The target is a predicted lactate-responsive regulator of the LysR family, from an unclassified Psychrobacter.

Target sequence: MIEEGFDLAIRTAELEDSSLIARRLIDSQWVICATPDYLERHGTPQTPEQLRSHECLVYKFDHTANGIWPLYIDGTEQLLPVQGRFHSNHLNAIKQATLSDLGIAFLPQALVYEEMQQNTLIQILQRFTRKKMGMYAVYPKARQPDQKLKLLVAHLRESLHQKQAYYC

Starting minibinder sequence: DDDEEEEFEYVVDKNGDRVRLKVTRRFSLGGGIFTLKIKIKPINKSQIKLLVEFLVELIEEFLIIMFEKLMKLFGRKYKKKKKK

This is the structural model for those sequences.
């Protein structure tokens, strides 16, 4: 069969478009975390406001307002400014600074899952972070008869499901 | 301006089966929805598992990129609010 490849989209939401098929792939989340040693020395913040008295590790990328964390406060997502002396535009550097007891980080769970399993990083303020975000494979309904596409999506869903704990 | 297009080629399998994963991606944010568009060259059924392994890695990279772009967006949104 002379087929071009396929167009596959990965989206953070289903679309209400009857010409598209959506298949859920994973859920993902972001976490606020710090080492046990940092928390023992500085206390564990119990509310987002208490982050003001902590060293927050800042992802810095340009001259915009850096250190803005989207947290759920009073039932709505608010943009909370945090502060700290460590800034980087590399998330792995933020992770390593966190592991060195320098402060509190806001990171994708996938980046720190292993450390959370080993208790070298502790998740905090869990109820104030945004809830899981679903991610979906989306493709045209006209491609439903394409068995290779269906098989691809099915295998992709299976592989990601086996790793679901890494993301959420 | 978060659109980014990359092309990946990956040749696998020493048994004469070759998977050429010519995948382009375009990242966009519209209405609070992040989209990663993927174009994949035609493959046979025996190559699907290798492609899946690559796509899992691509999706994991997408999670990191999505976080980075959203943090930039929050910073800009916050700054505009403080300007006016």
């Amino acid at each position: 069969m002379i087929e071009e490849g396929f167009d596959l989209a990965i989206r953070t939401a289903e679309l209400e478009d009857s010409s598209l098929i959506a298949r859920r792939l994973i859920d993902s989340q972001w976490v606020i975390c710090a080492t046990p040693d940092y928390l023992e020395r500085h206390g564990t913040p119990q509310t987002p406001e208490q982050l003001r008295s902590h060293e927050c590790l800042v992802y810095k990328f340009d001259h915009t307002a850096n250190g803005i964390w989207p947290l759920y406060i009073d039932g709505t997502e608010q943009l909370l400014p945090v502060q700290g002396r460590f800034h980087s535009n590399h998330l792995n550097a933020i992770k390593q600074a966190t592991l060195s007891d320098l402060g509190i980080a806001f990171l994708p769970q996938a980046l720190v899952y292993e450390e959370m399993q080993q208790n070298t990083l502790i998740q905090i303020l869990q109820r104030f972070t945004r809830k899981k975000m679903g991610m979906y494979a989306v493709y045209p309904k006209a491609r439903q008869p394409d068995q290779k596409l269906k098989l691809l999506v099915a295998h992709l869903r299976e592989s990601l499901h086996q790793k679901q704990a890494y993301y959420c | 301006d978060d659109d980014e297009e990359e092309e990946f080629e990956y040749v696998v399998d020493k048994n004469g089966d070759r998977v050429r994963l010519k995948v382009t991606r375009r990242f966009s944010l519209g209405g609070g929805i992040f989209t990663l568009k993927i174009k994949i060259k035609p493959i046979n059924k025996s190559q699907i598992k290798l492609l899946v392994e690559f796509l899992v890695e691509l999706i994991e990279e997408f999670l990191i990129i999505m976080f980075e772009k959203l943090m930039k967006l929050f910073g800009r949104k916050y700054k505009k609010k403080k300007k006016k």

All structures are computed, and each binding outcome is predicted from the modeled interface rather than measured.

## Variant 1

The binder substitutions I33V/F74L are predicted to be neutral, and the starting design remains the parent. Val33 keeps the contact with target Ala13 and adds Arg11. In the binder helix, Leu74 stays against target Pro70 and Leu79 but exchanges Trp30 for Ile68. Both side chains remain hydrophobic, and the gains may simply offset the losses.

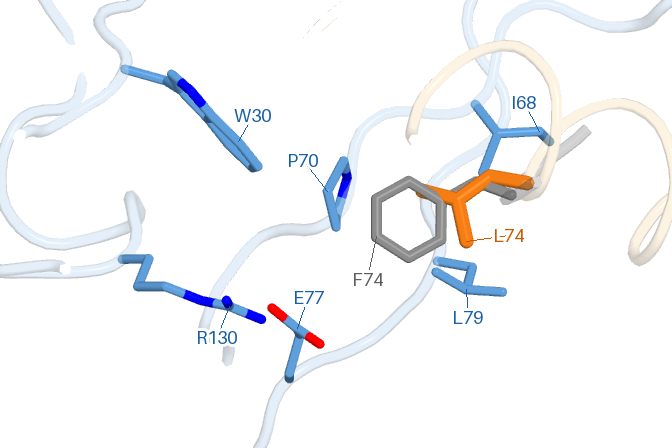
Binder F74L with target Trp30, Ile68, Pro70 and Leu79; the old side chain is gray, the new one orange and the target residues blue. Only one of the repeated predictions is pictured each time, with dashes for its possible hydrogen bonds; the description keeps to bonds found in a majority of the models.

## Variant 2

F34T/K37W leaves predicted binding essentially unchanged and is not kept. Thr34 loses the packing of phenylalanine against target Thr12 but preserves the backbone hydrogen bonds to it. Where Lys37 only grazes the target, Trp37 covers target Met1, Ile2, Glu3, Phe6 and Ala9. This brings no net benefit, perhaps because binder Ile40 also loses its backbone pairing with target Phe6.

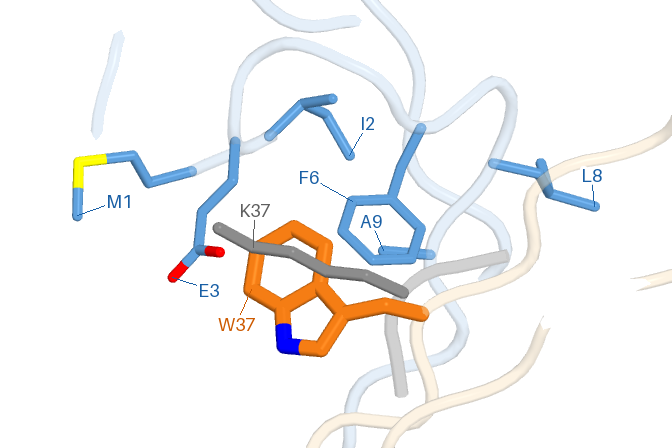
Binder K37W with target Met1, Ile2, Glu3, Phe6 and Ala9.

## Variant 3

The P42E/K72R variant is predicted to bind more tightly and becomes the parent. Pro42 rests on target Glu4 and Gly5, whereas Glu42 has no persistent partner; Arg72, like the lysine, lies against target Phe61. Binder Ile38 and Ile40 gain backbone hydrogen bonds to target Asp7 as the pairing with target Phe6 lapses, and binder Lys45 reaches target Leu151. Removing the rigid proline may let the strand end resettle, although neither substitution is tested alone.

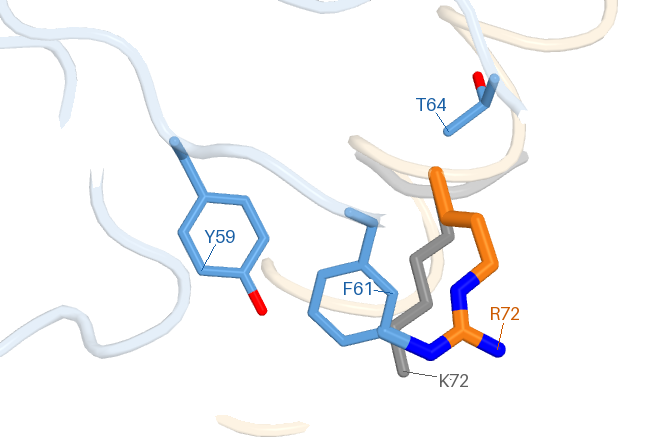
Binder K72R with target Tyr59, Phe61 and Thr64.

## Variant 4

I38V/E42N/F74L is computed to be unfavorable and is discarded. The shorter Val38 keeps its backbone bond to target Leu8 but no longer packs against it or pairs with target Asp7. Asn42 only brushes target Glu3 and Glu4, and Leu74 again trades target Trp30 for Ile68. Because F74L is tolerated in variant 1, the other substitutions are the likelier causes.

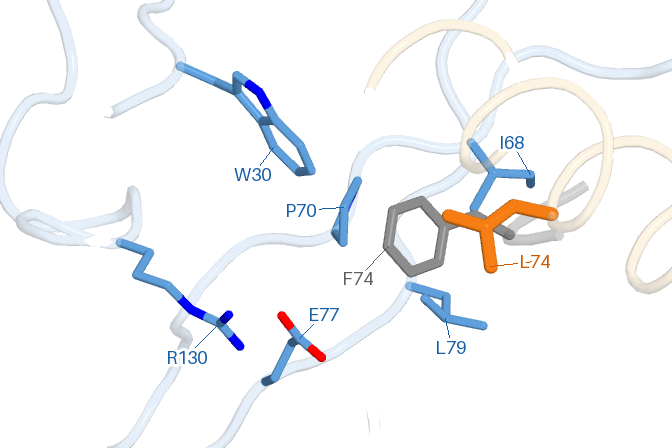
Binder F74L with target Trp30, Ile68, Pro70 and Leu79.

## Variant 5

With K45R/V52K/L63D, the design is predicted to bind far more weakly, and the parent stands. Lys52 brings a charge to the valine's place against target His155 and Leu156. Asp63 hydrogen-bonds to target Ser28 but gives up the leucine's contacts with target Ile26 and Tyr167, while Arg45 largely withdraws from target Leu151. The cost of stripping water from two charges on a mostly nonpolar surface plausibly explains the large loss.

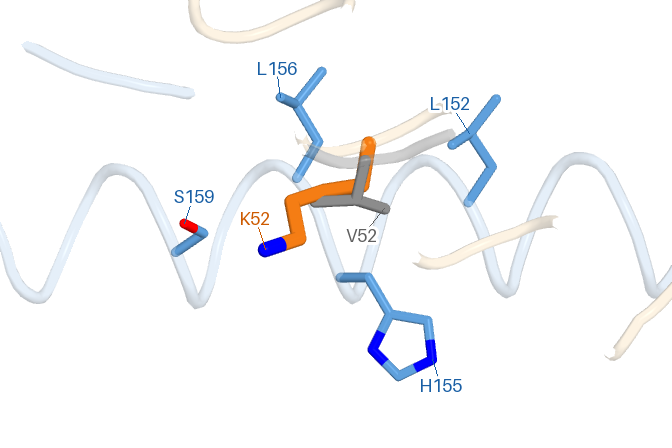
Binder V52K with target Leu152, His155, Leu156 and Ser159.

## Variant 6

L63N/M71P is predicted to be neutral and is not carried forward. Asn63 also bonds to target Ser28 and loses Ile26, but retains both Met135 and Tyr167. Comparison with variant 5 suggests that this site accepts an uncharged amide more readily than a carboxylate. Pro71 keeps target Tyr59 and swaps Phe106 for Trp30, with no net penalty evident despite proline's tendency to disrupt helices.

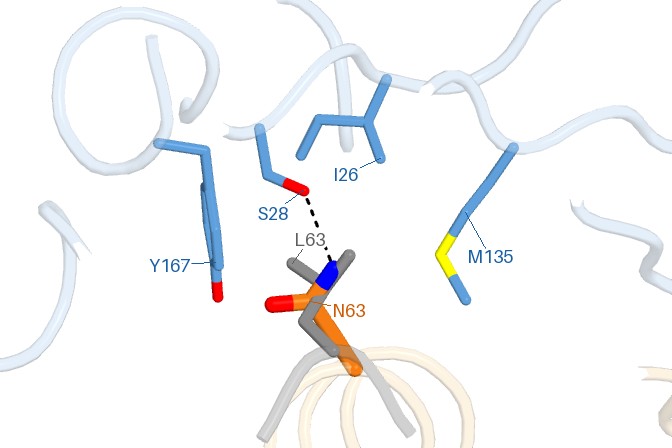
Binder L63N with target Ile26, Ser28, Met135 and Tyr167.

## Variant 7

K39R/I40R/F74Q is predicted to be deleterious, leaving the parent in place. Arg39 loses the lysine's salt bridge to target Asp7, and Arg40 loses the isoleucine's backbone bond to the same residue. Backbone pairing also lapses between binder Phe34 and target Thr12. Gln74 keeps target Pro70 and Leu79 but not Trp30. A loosened strand and a polar group on a hydrophobic patch may both contribute.

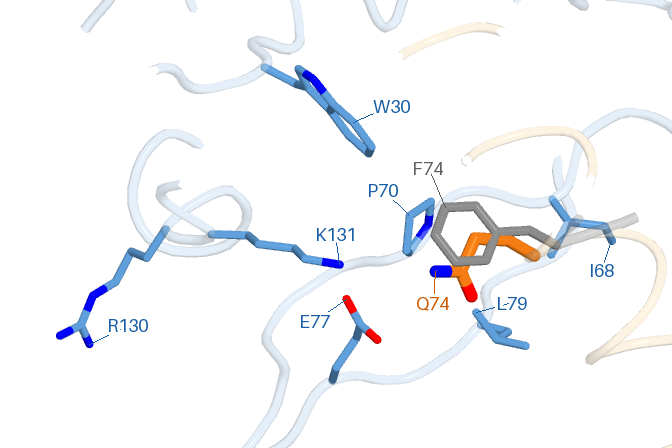
Binder F74Q with target Trp30, Ile68, Pro70 and Leu79.

## Variant 8

The I43D/F62L variant is predicted to bind more weakly and is dropped. Ile43 packs against target Lys148 and bonds to it through the backbone, whereas Asp43 scarcely reaches it despite the complementary charge. Leu62 loses the phenylalanine's contact with target Met135, probably through its shorter reach. Either change could account for the result.

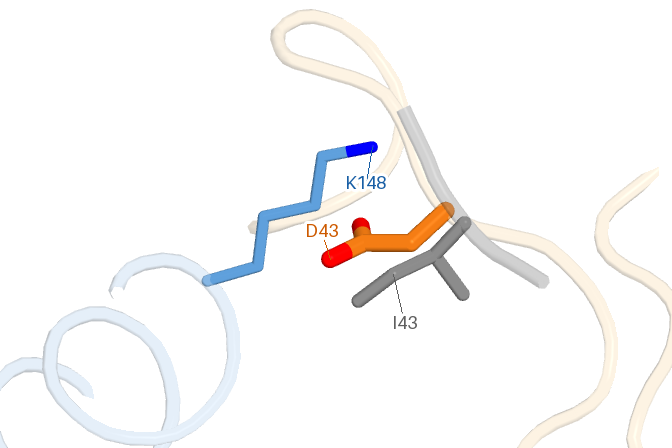
Binder I43D with target Lys148.

## Variant 9

For F34K/I59Y, the computed effect is unfavorable, and the parent is retained. Lys34 preserves the phenylalanine's interactions with target Thr12. Tyr59 keeps target Ile10 but leaves Leu156 for Ile26, Met135, Leu160 and Tyr167. Binder Leu63 meanwhile loses target Ile26 and Met135, suggesting that the bulky ring gains its contacts by displacing a neighbor.

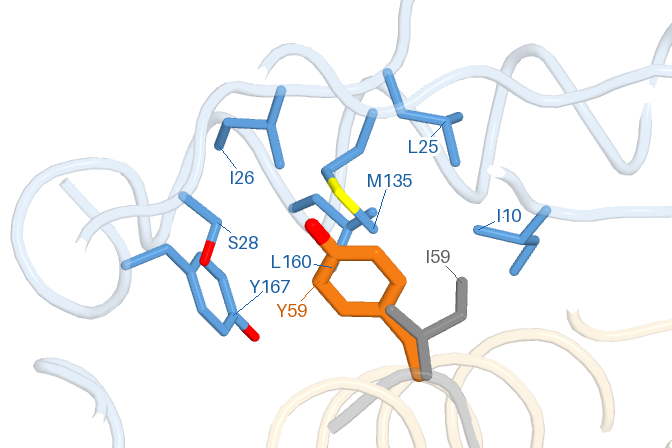
Binder I59Y with target Ile10, Ile26, Met135, Leu160 and Tyr167.

## Variant 10

I33V/L55V/E60S is predicted to weaken binding and is not adopted. Val33 settles against target Ala13, which the parent's isoleucine only skims. Val55 keeps target Leu156 but loses Leu152. Ser60 still hydrogen-bonds to target Tyr167, yet lacks the glutamate's packing against that ring and its salt bridge to target Lys163. Since I33V is tolerated in variant 1, the shortened helix side chains are the more probable causes.

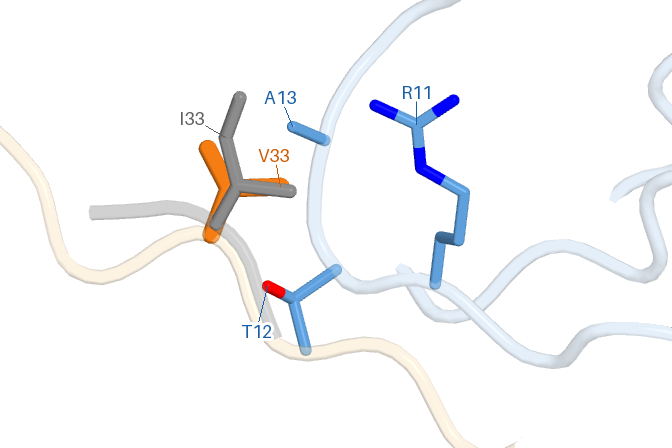
Binder I33V with target Arg11, Thr12 and Ala13.

## Variant 11

I43Q/Y78V makes no appreciable difference to predicted binding, so the parent is unchanged. Gln43 loses the isoleucine's hold on target Lys148, and Val78 retains target Ile68 and Leu79 but not Pro81. These lost contacts appear dispensable here, which suggests that the decline in variant 8 reflects the aspartate's charge or F62L more than the absence of binder Ile43.

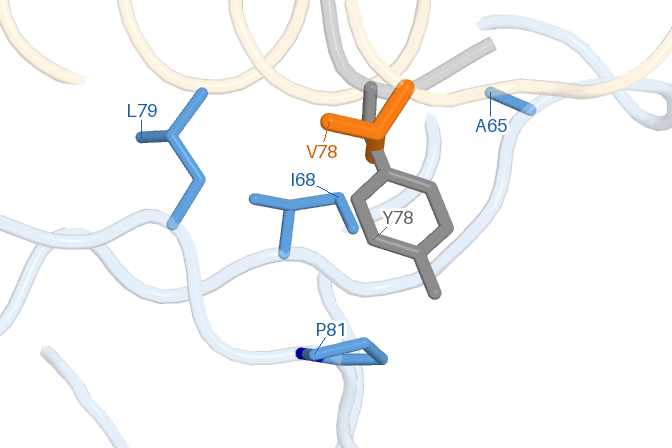
Binder Y78V with target Ala65, Ile68, Leu79 and Pro81.

## Variant 12

N15D/K39H/I43L is predicted to be beneficial, and this variant becomes the parent. His39 replaces the lysine's salt bridge to target Asp7 with a hydrogen bond and packs against target Glu3 as well as Gly5. Leu43 keeps the backbone bond to target Lys148 while shifting its packing to target Phe6, with which binder Ile40 again pairs and packs. Binder residue 15 has no stable target contact before or after. Better burial of the target Phe6 ring may underlie the gain, but no substitution is isolated.

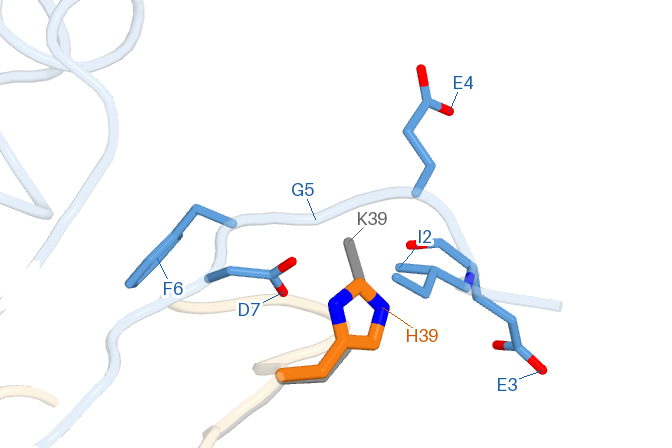
Binder K39H with target Glu3, Gly5, Phe6 and Asp7.

## Variant 13

Relative to the new parent, F34L/K41P/F67H is computed to be unfavorable and is set aside. Leu34 maintains the interactions with target Thr12, and Pro41 is as peripheral as the lysine, although nearby binder Leu43 loses target Phe6. His67 keeps target Trp30 and Pro108 and bonds to Ser28, but abandons Leu91, Phe106 and Leu107. The polar ring may suit this hydrophobic pocket less well than phenylalanine.

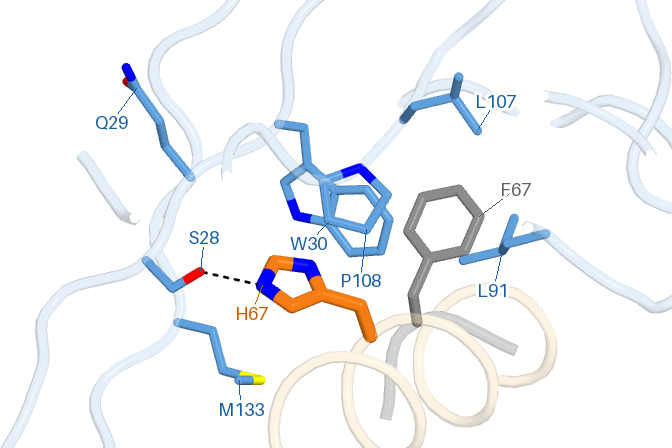
Binder F67H with target Ser28, Trp30, Leu91, Leu107 and Pro108.

## Variant 14

The E60Y/F67H variant is predicted to bind more weakly and does not replace the parent. Tyr60 gives up the salt bridge to target Lys163 and the hydrogen bond to target Tyr167, instead lying against target Ile26, Ala110, Tyr113, Leu160 and Lys163. Binder Glu57 takes over the salt bridge. His67 keeps all of the phenylalanine's partners and hydrogen-bonds to target Trp30, so any cost there may come from burying polar atoms.

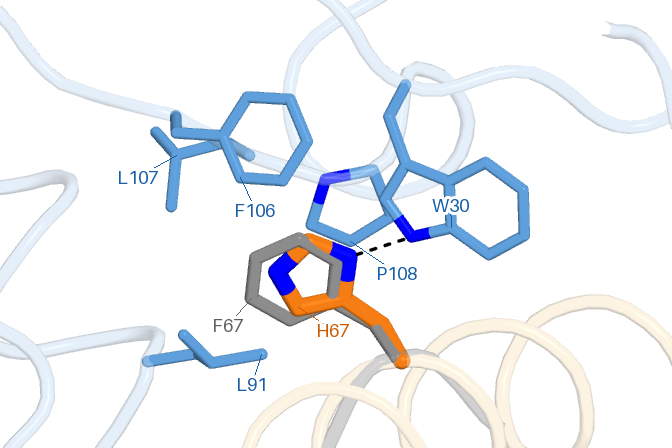
Binder F67H with target Trp30, Leu91, Phe106, Leu107 and Pro108.

## Variant 15

N44T/M66L/F67H is predicted to be deleterious and is not retained. Thr44 loses only a glancing contact with target Lys148. Leu66 lacks the methionine's packing against target Thr12 and Met133, and binder Phe34 detaches from Thr12 as binder Gly32 pairs with it instead. His67 stays in the pocket and bonds to the backbone of target Phe106. Every His67 variant fares worse, which implicates the histidine, although it never appears alone.

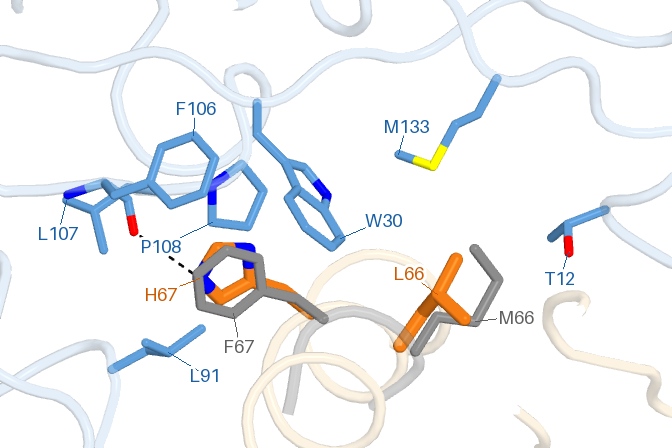
Binder F67H and M66L with target Thr12, Trp30, Leu91, Phe106 and Met133.

## Final design

The best design is variant 12, which carries N15D/K39H/P42E/I43L/K72R. It is predicted to bind far more tightly than the starting design, and its interface is modeled with confidence.

Final sequence: DDDEEEEFEYVVDKDGDRVRLKVTRRFSLGGGIFTLKIHIKELNKSQIKLLVEFLVELIEEFLIIMFEKLMRLFGRKYKKKKKK

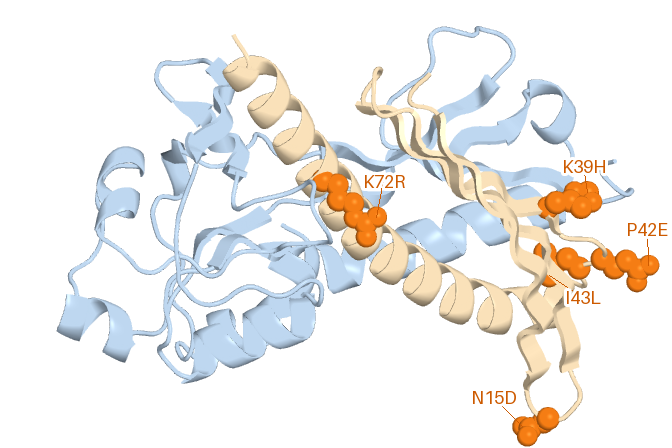
The final complex, with the target in pale blue, the binder in pale orange and side chains that differ from the start as orange spheres.

## What the predictions favor

The predictions favor a binder that pairs a strand with the target and lays a largely hydrophobic helix alongside it. Binder residues 34, 36, 38 and 40 form backbone bonds with target Thr12, Ile10, Leu8 and Phe6, respectively. Position 34 keeps these bonds with varied side chains, whereas isoleucine appears preferable at 38 and 40. Near the strand end, His39, Glu42 and Leu43 belong to the best combination, though their separate contributions are unresolved.

On the binder helix, aliphatic residues at 48, 52, 55 and 59 suit the surface around target Leu152 and Leu156. The models also favor keeping binder Glu60 beside target Lys163 and Tyr167, binder Phe62 and Met66 against target Met135 and Met133, and binder Phe67 in the pocket around target Trp30 and Phe106. Binder positions 74 and 78 tolerate smaller hydrophobic residues, and 63 tolerates asparagine.

Because all substitutions come in groups, the cautions are inferences. The predictions most strongly disfavor the combination that places charges at binder positions 52 and 63. They also argue against histidine at 67, tyrosine at 59, arginines at 39 and 40, and shorter side chains at 55, 60 and 62.